The target was a ferredoxin from Actinomycetes.

Target sequence: MARWSLEVDRDTCVGSGMCVSIAPDHFRLDAGTAEPVDGSVDPDDAVLEAAESCPMEAILVRDAAGERLAPEL

Starting nanobody, numbered sequentially along its chain: QVQLVESGGGSVQAGGSLRLSCAASGNVSSIAAYGWFRQAPGKEREGVAALKTRSGSTYYADSVKGRFTVSLDNAKNTVYLQMNSLKPEDTALYYCAARERPSEDRRDTGFAPLYWGQGTQVTVSA

Structure prediction before any mutation:
């Protein structure tokens, strides 16, 4: 099945923990900043919600074709 | 392009207050979020507060909740950080950051541009 890709810009992650709260299977806090558990994930709306909720929009989600899914405009 | 200029730093005794300003210029209508970060000597930079321009949603680090308030004056394109009940551990160089909105073209797949100010020093003495 087509998988999504996940990236976090750790330089601008404010360490909110909101992504870990929203999508605990996909994000962890390391040294006060978020990182993906796995950069390749099965499609999951919780990952999109985490990206949209990130305070500095530091989470980027792409579909299998490489197009941006989140954050939206 | 966006330029950010911080001001309002200074020295204050514990328990005091300061208000930092971050004046944004250039293509400011493209900014999705503003953030305040700080870095003390010998420490990694940490997020302090953030504000999303569209929703007005705010975030605060646990260490500053209830003491700091972030706000935006759209008419002046200036983000403020009101810092009350300051403690010596708040001593740091404070930076403003701005994240642009993502491109309308979903094939433009990188992170949206990020801009940083030069920083303003806050020193809190016991």
């Amino acid at each position: 099945m087509a998988r999504w890709s996940l990236e976090v810009d750790r330089d601008t992650c404010v360490g909110s923990g909101m992504c870990v709260s929203i999508a605990p299977d996909h994000f962890r806090l390391d040294a006060g900043t978020a990182e993906p558990v796995d950069g390749s994930v099965d499609p999951d709306d919780a990952v999109l919600e985490a990206a949209e909720s990130c305070p500095m929009e530091a989470i980027l989600v792409r579909d299998a074709a490489g197009e941006r899914l989140a954050p939206e405009l | 392009q966006v330029q950010l200029v911080e001001s309002g730093g200074g020295s204050v005794q514990a328990g005091g207050s300061l208000r930092l300003s971050c004046a944004a210029s250039g293509n400011v209508s493209s900014i999705a979020a503003y953030g305040w970060f700080r870095q003390a000597p010998g420490k990694e930079r940490e997020g302090v507060a953030a504000l999303k321009t569209r929703s007005g949603s705010t975030y605060y680090a646990d260490s500053v909740k209830g003491r700091f308030t972030v706000s935006l004056d759209n008419a002046k394109n200036t983000v403020y950080l009101q810092m009350n009940s300051l403690k010596p551990e708040d001593t740091a160089l404070y930076y403003c950051a701005a994240r642009e909105r993502p491109s309308e073209d979903r094939r433009d797949t990188g992170f949206a541009p990020l801009y940083w100010g030069q920083g303003t020093q806050v020193t809190v003495s016991a």

All structures and effects on binding were computed predictions, not measurements.

## Step 1

The nanobody first received A32Y+P102E+S103Q. In CDR1, A32 had grazed target E57; in CDR3, P102 had rested against target R68 and P71, and the S103 backbone had hydrogen-bonded to R68. The variant ranked lower than the parent sequence, here the starting design. No reliable binding pose emerged, leaving the cause unresolved.

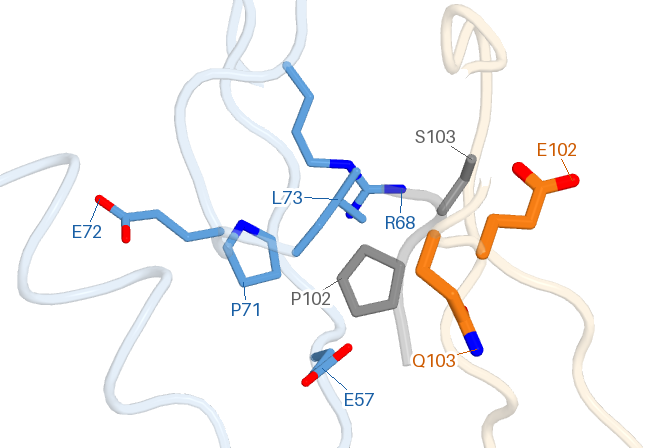
P102E+S103Q near target R68 and P71, with old side chains gray, new ones orange and target residues blue. Each close-up shows one of several predicted models, with close polar atoms joined by dashes; the description keeps to bonds found in a majority of the models.

## Step 2

R99S+S103N+R107Q altered CDR3. R99 had formed a salt bridge with target D9 and hydrogen bonds to T12 and the M56 backbone, while S103 had bonded to target R68 and R107 had touched E67. Predicted affinity was far lower, and the complex could not be modelled confidently. Serine is too short and uncharged to reproduce arginine's network, a plausible but unisolated cause.

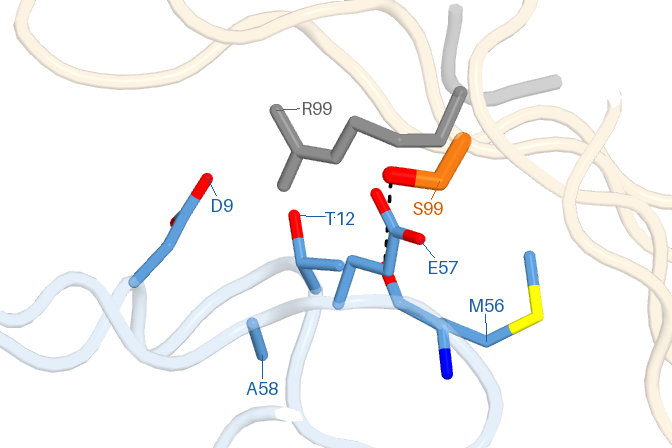
R99S near target D9, T12 and M56.

## Step 3

G35D+K52E+Y59F+D105I spanned all three CDRs. K52 had hydrogen-bonded to the target backbone at E52 and C54, and Y59 to that at V14; both had touched target P55. G35 and D105 had only brushed target M56 and R68, respectively. The combination was far inferior by the score and gave no dependable pose. Removing hydrogen-bond donors and adding negative charge near an acidic surface may have contributed.

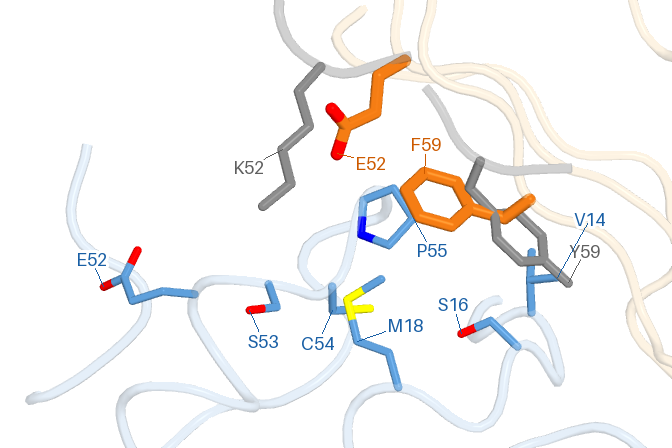
K52E+Y59F near target V14, E52, C54 and P55.

## Step 4

G35Y alone put an aromatic ring where glycine had skimmed target M56. It ranked far lower. The binding mode was uncertain, but the ring probably had too little room.

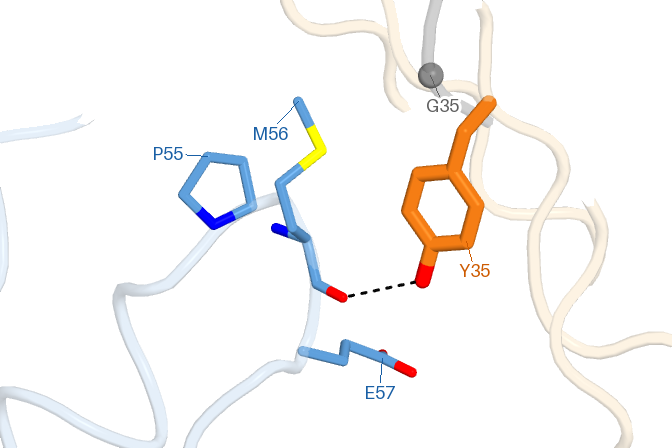
G35Y near target P55, M56 and E57.

## Step 5

G35L placed an aliphatic side chain at the same position facing target M56. Predicted affinity was lower. L35 contacted M56, but nanobody A33 and A50 lost that methionine, and framework F37 lost target V14. Together with G35Y, this suggested that glycine left space for its neighbours to close around M56.

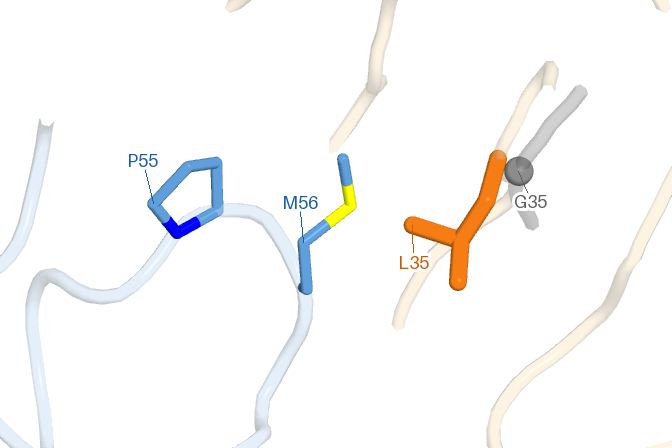
G35L near target P55 and M56.

## Step 6

In Y34F+R54N+R107S+L114I, Y34 had lain marginally against target M56, R54 had hydrogen-bonded to the target L73 backbone, and R107 and L114 had touched target E67 and T12, respectively. This variant was superior by the score and became the parent sequence. F34 and I114 kept their predecessors' contacts, whereas N54 and S107 had no consistent partner. The contacts did not explain the gain, although both arginines appeared dispensable.

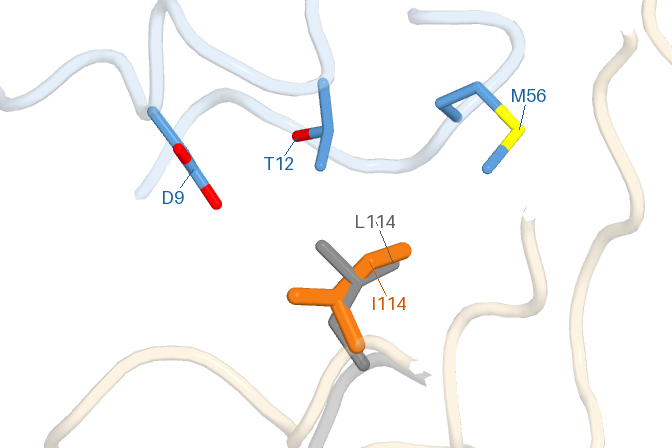
L114I near target D9, T12 and M56.

## Step 7

I114T introduced a hydroxyl group where isoleucine had met target T12. The ranking was essentially unchanged, and I114 was retained. Threonine also touched T12, suggesting that either branched side chain could serve.

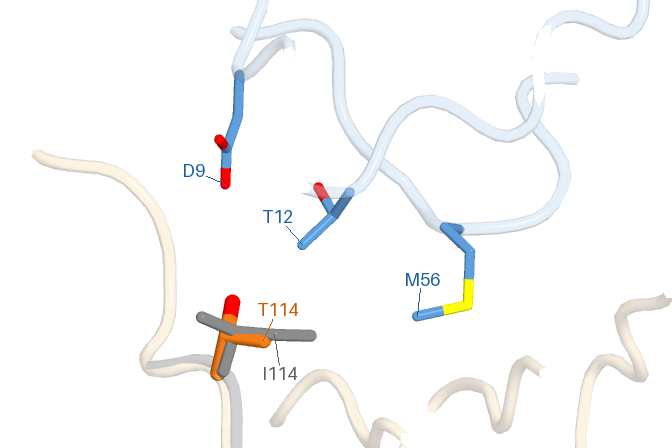
I114T near target D9, T12 and M56.

## Step 8

K52Y+Y59F+S103K followed. K52 had bonded to the target backbone at E52 and C54, Y59 had covered target V14, S16 and P55, and the S103 backbone had bonded to target R68. Predicted affinity was far lower. Y52 bonded instead to the backbone of S53 and C54, F59 exchanged S16 for M18, and K103 kept the backbone bond. Losing the positive charge at 52, or adding one beside target R68, may have been costly.

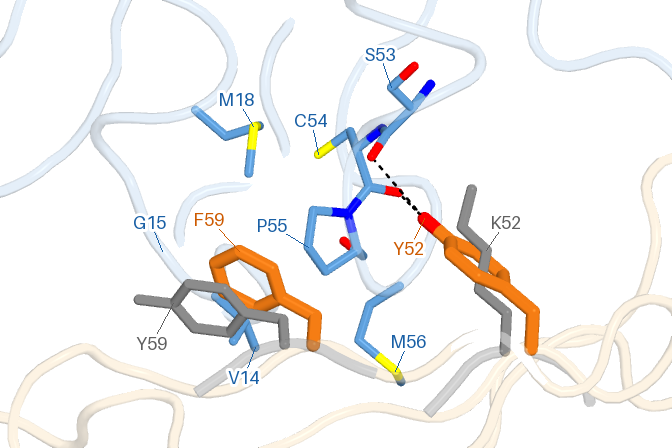
K52Y+Y59F near target V14, M18, S53, C54 and P55.

## Step 9

E104R reversed the charge of a CDR3 residue lying against L73, the last residue of the target. The design ranked higher and was carried forward. R104 still touched L73, and nanobody T109 gained contact with target G66. No new salt bridge appeared, so the benefit may have reflected general attraction to the acidic target.

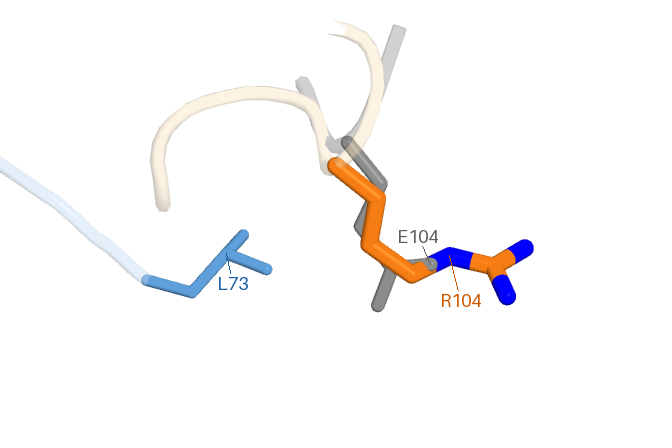
E104R beside target L73.

## Step 10

The next combination was A32K+T109S+F111H. A32 had scarcely reached target E57, T109 had touched target G66 and bonded to R62 through its backbone, and F111 had covered target E7, V8, D9, A58, I59 and L60. Predicted affinity was higher, making this the parent sequence.

K32 formed a salt bridge with target E57, bonded to the E72 backbone and touched L73. S109 added a side-chain hydrogen bond to target R62, while H111 kept E7, V8, D9 and L60. The new polar contacts probably outweighed the losses, which included nanobody D108's bond to target R68, but no replacement could be credited individually.

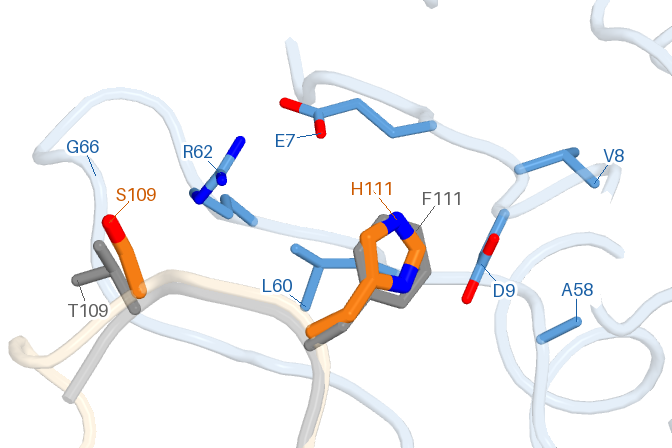
T109S+F111H near target E7, V8, D9, L60 and R62.

## Step 11

P102D replaced the proline nestled against target R68, E72 and L73. The result was far inferior by the score. D102 gained a salt bridge with R68 but left E72 and L73. Nanobody S103 lost its bond to R68, and K32 and R99 lost their packing with target L73 and M56, respectively. Proline's rigid ring probably shaped the loop in a way that an ion pair could not replace.

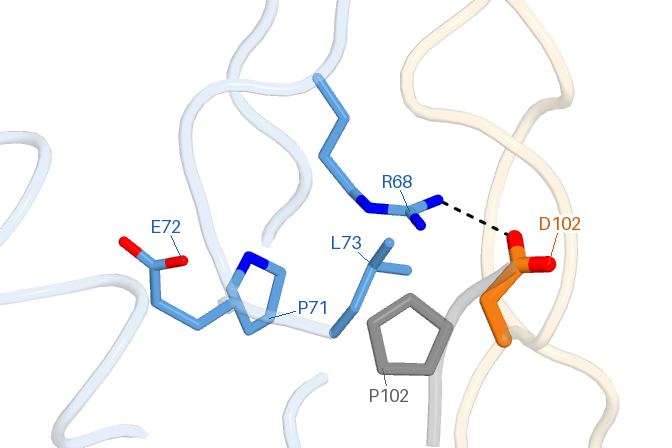
P102D near target R68, P71, E72 and L73.

## Step 12

S103V changed the serine whose backbone bonded to target R68. The variant ranked far lower. V103 had no persistent target contact, and packing by nanobody K32, R99 and P102 was partly lost, despite a new salt bridge from R106 to target E67. A small side chain may have been needed to seat the loop, consistent with the earlier combinations carrying glutamine, asparagine or lysine here.

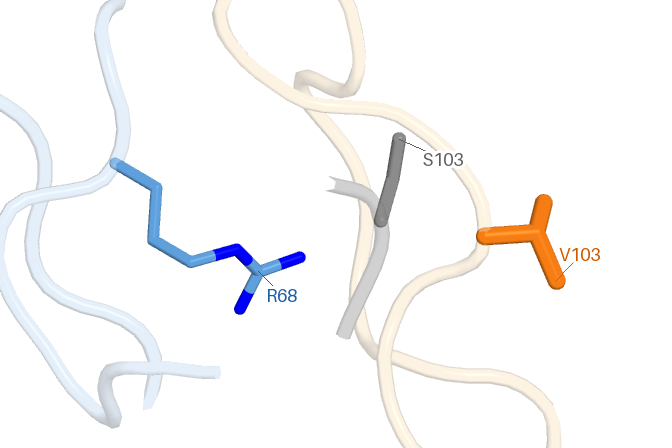
S103V beside target R68.

## Step 13

S109E put an acid where serine had bonded to target R62 through both backbone and side chain. Predicted affinity was about the same, so S109 stayed. E109 only grazed R62 and formed no salt bridge, but the backbone of nanobody D108 picked up a bond to R62, possibly compensating.

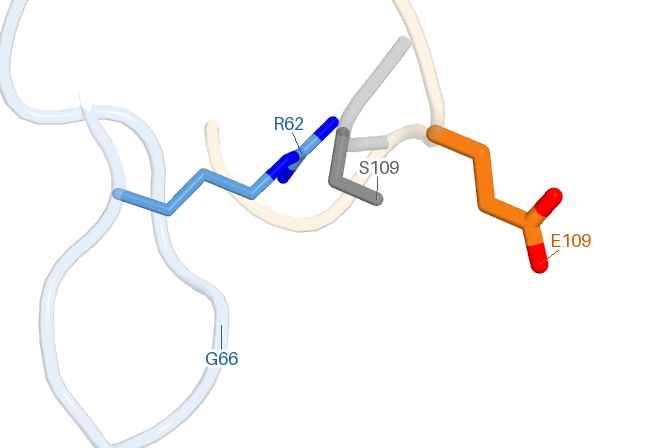
S109E near target R62 and G66.

## Step 14

R101H replaced a CDR3 arginine that had made only glancing contact with target L73. It was inferior by the score. H101 sat more closely against L73, and nanobody S109 reached target E67. These gains did not account for the decline, which may have come from losing positive charge.

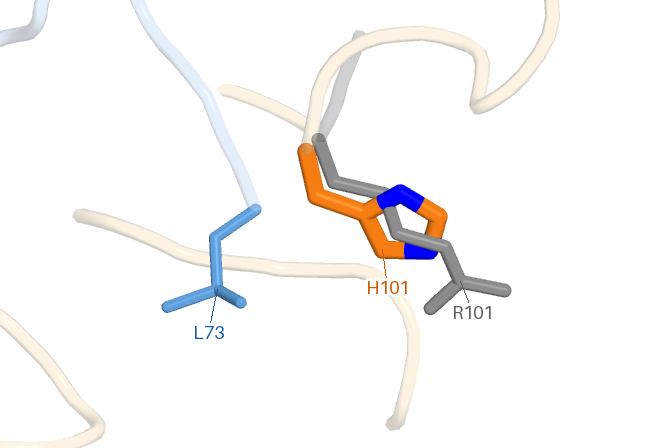
R101H beside target L73.

## Step 15

In F34I+P102Q+R106N, F34 had brushed target M56 and P102 had met target R68, E72 and L73. R106 had hydrogen-bonded to the R68 backbone despite their like charges. The design ranked far lower. I34 remained peripheral, Q102 lost E72 and N106 disengaged. The losses at nanobody K32, R99 and S103 matched those with P102D, again suggesting a disturbed loop, although proline's share was not isolated.

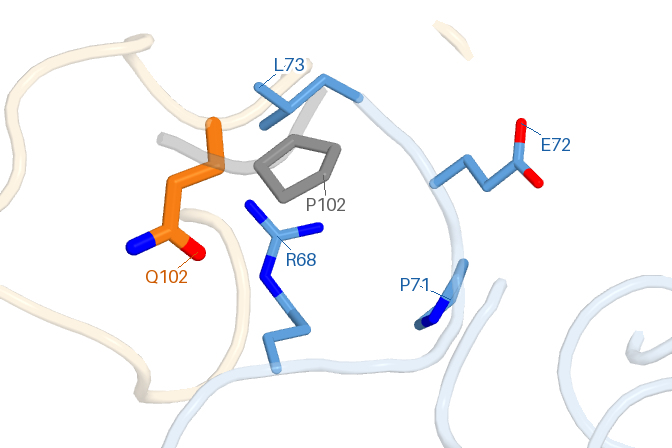
P102Q near target R68, P71, E72 and L73.

## Step 16

A33I+Y59L+R101V+S107Y was tested next. A33 had touched target M56 and Y59 had covered target V14, S16 and P55, while R101 and S107 had lightly met target L73 and E67, respectively. Predicted affinity was far lower. I33 reached target E57 and Y107 lay against G66 and E67, but L59 touched only S53. Nanobody A50 lost target M56, and K52 its bond to C54. Crowding at 33 and loss of the ring at 59 may have shifted the binder.

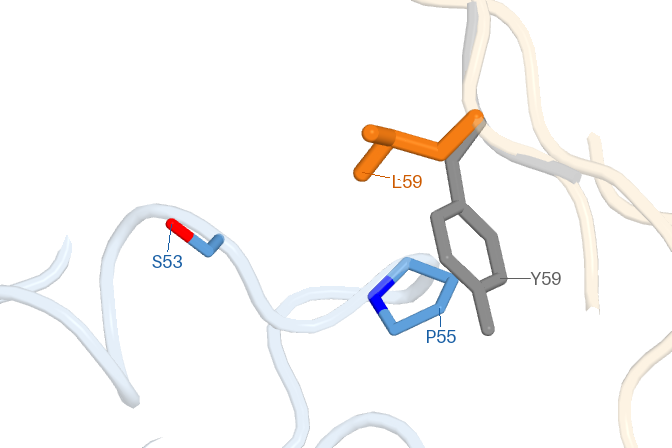
Y59L near target S53 and P55, with the old binder superimposed on the new pose.

## Step 17

R104G+R106S+H111R altered CDR3, where R104 had touched target L73, R106 had bonded to target R68, and H111 had covered target E7, V8, D9 and L60. By the score, the variant was far inferior. G104 and S106 made no stable contacts, and R111 formed a salt bridge with E7 but left V8 and L60. The new ion pair apparently could not offset the lost packing and backbone bonds.

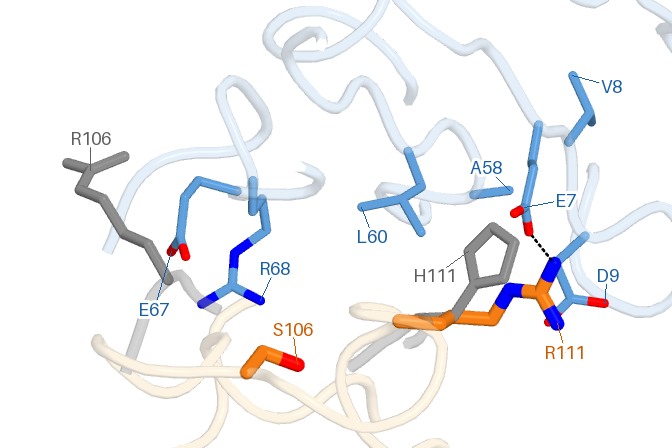
R106S+H111R near target E7, D9, L60 and R68.

## Final design and target preferences

The best design came from step 10 and carried A32K+Y34F+R54N+E104R+R107S+T109S+F111H+L114I. It ranked far higher than the start, with moderate confidence in its predicted interface.

Final sequence: QVQLVESGGGSVQAGGSLRLSCAASGNVSSIKAFGWFRQAPGKEREGVAALKTNSGSTYYADSVKGRFTVSLDNAKNTVYLQMNSLKPEDTALYYCAARERPSRDRSDSGHAPIYWGQGTQVTVSA

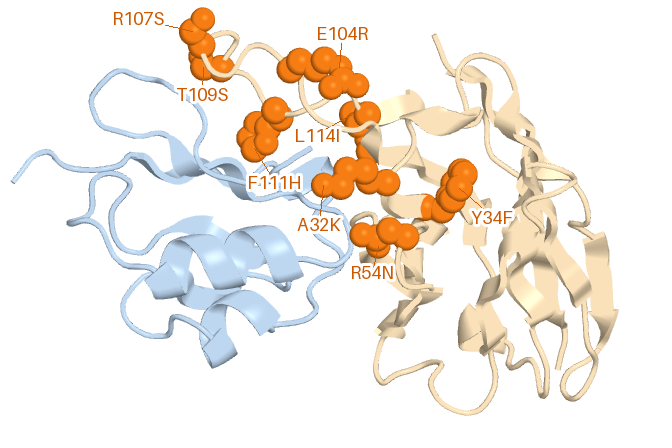
The final complex, with the target pale blue, the binder pale orange and side chains differing from the start as orange spheres.

The predictions favored small nanobody residues, A33, G35 and A50, around target P55 and M56, with aromatic F37 and Y59 against target V14. They also favored positive side chains on this acidic target: nanobody R99 at target D9, K32 and K52 at E57, and R101 and R104 near L73. Of these, only 101 and 104 were tested singly.

In CDR3, the preferred arrangement was a rigid P102 and a small S103, joined by R106 along target R68, with a ring at 111 over target V8 and L60. Position 109 accepted serine or glutamate, and 114 isoleucine or threonine. The predictions argued against adding bulk at 35, replacing P102 or S103, and trading established packing and backbone hydrogen bonds for an isolated salt bridge.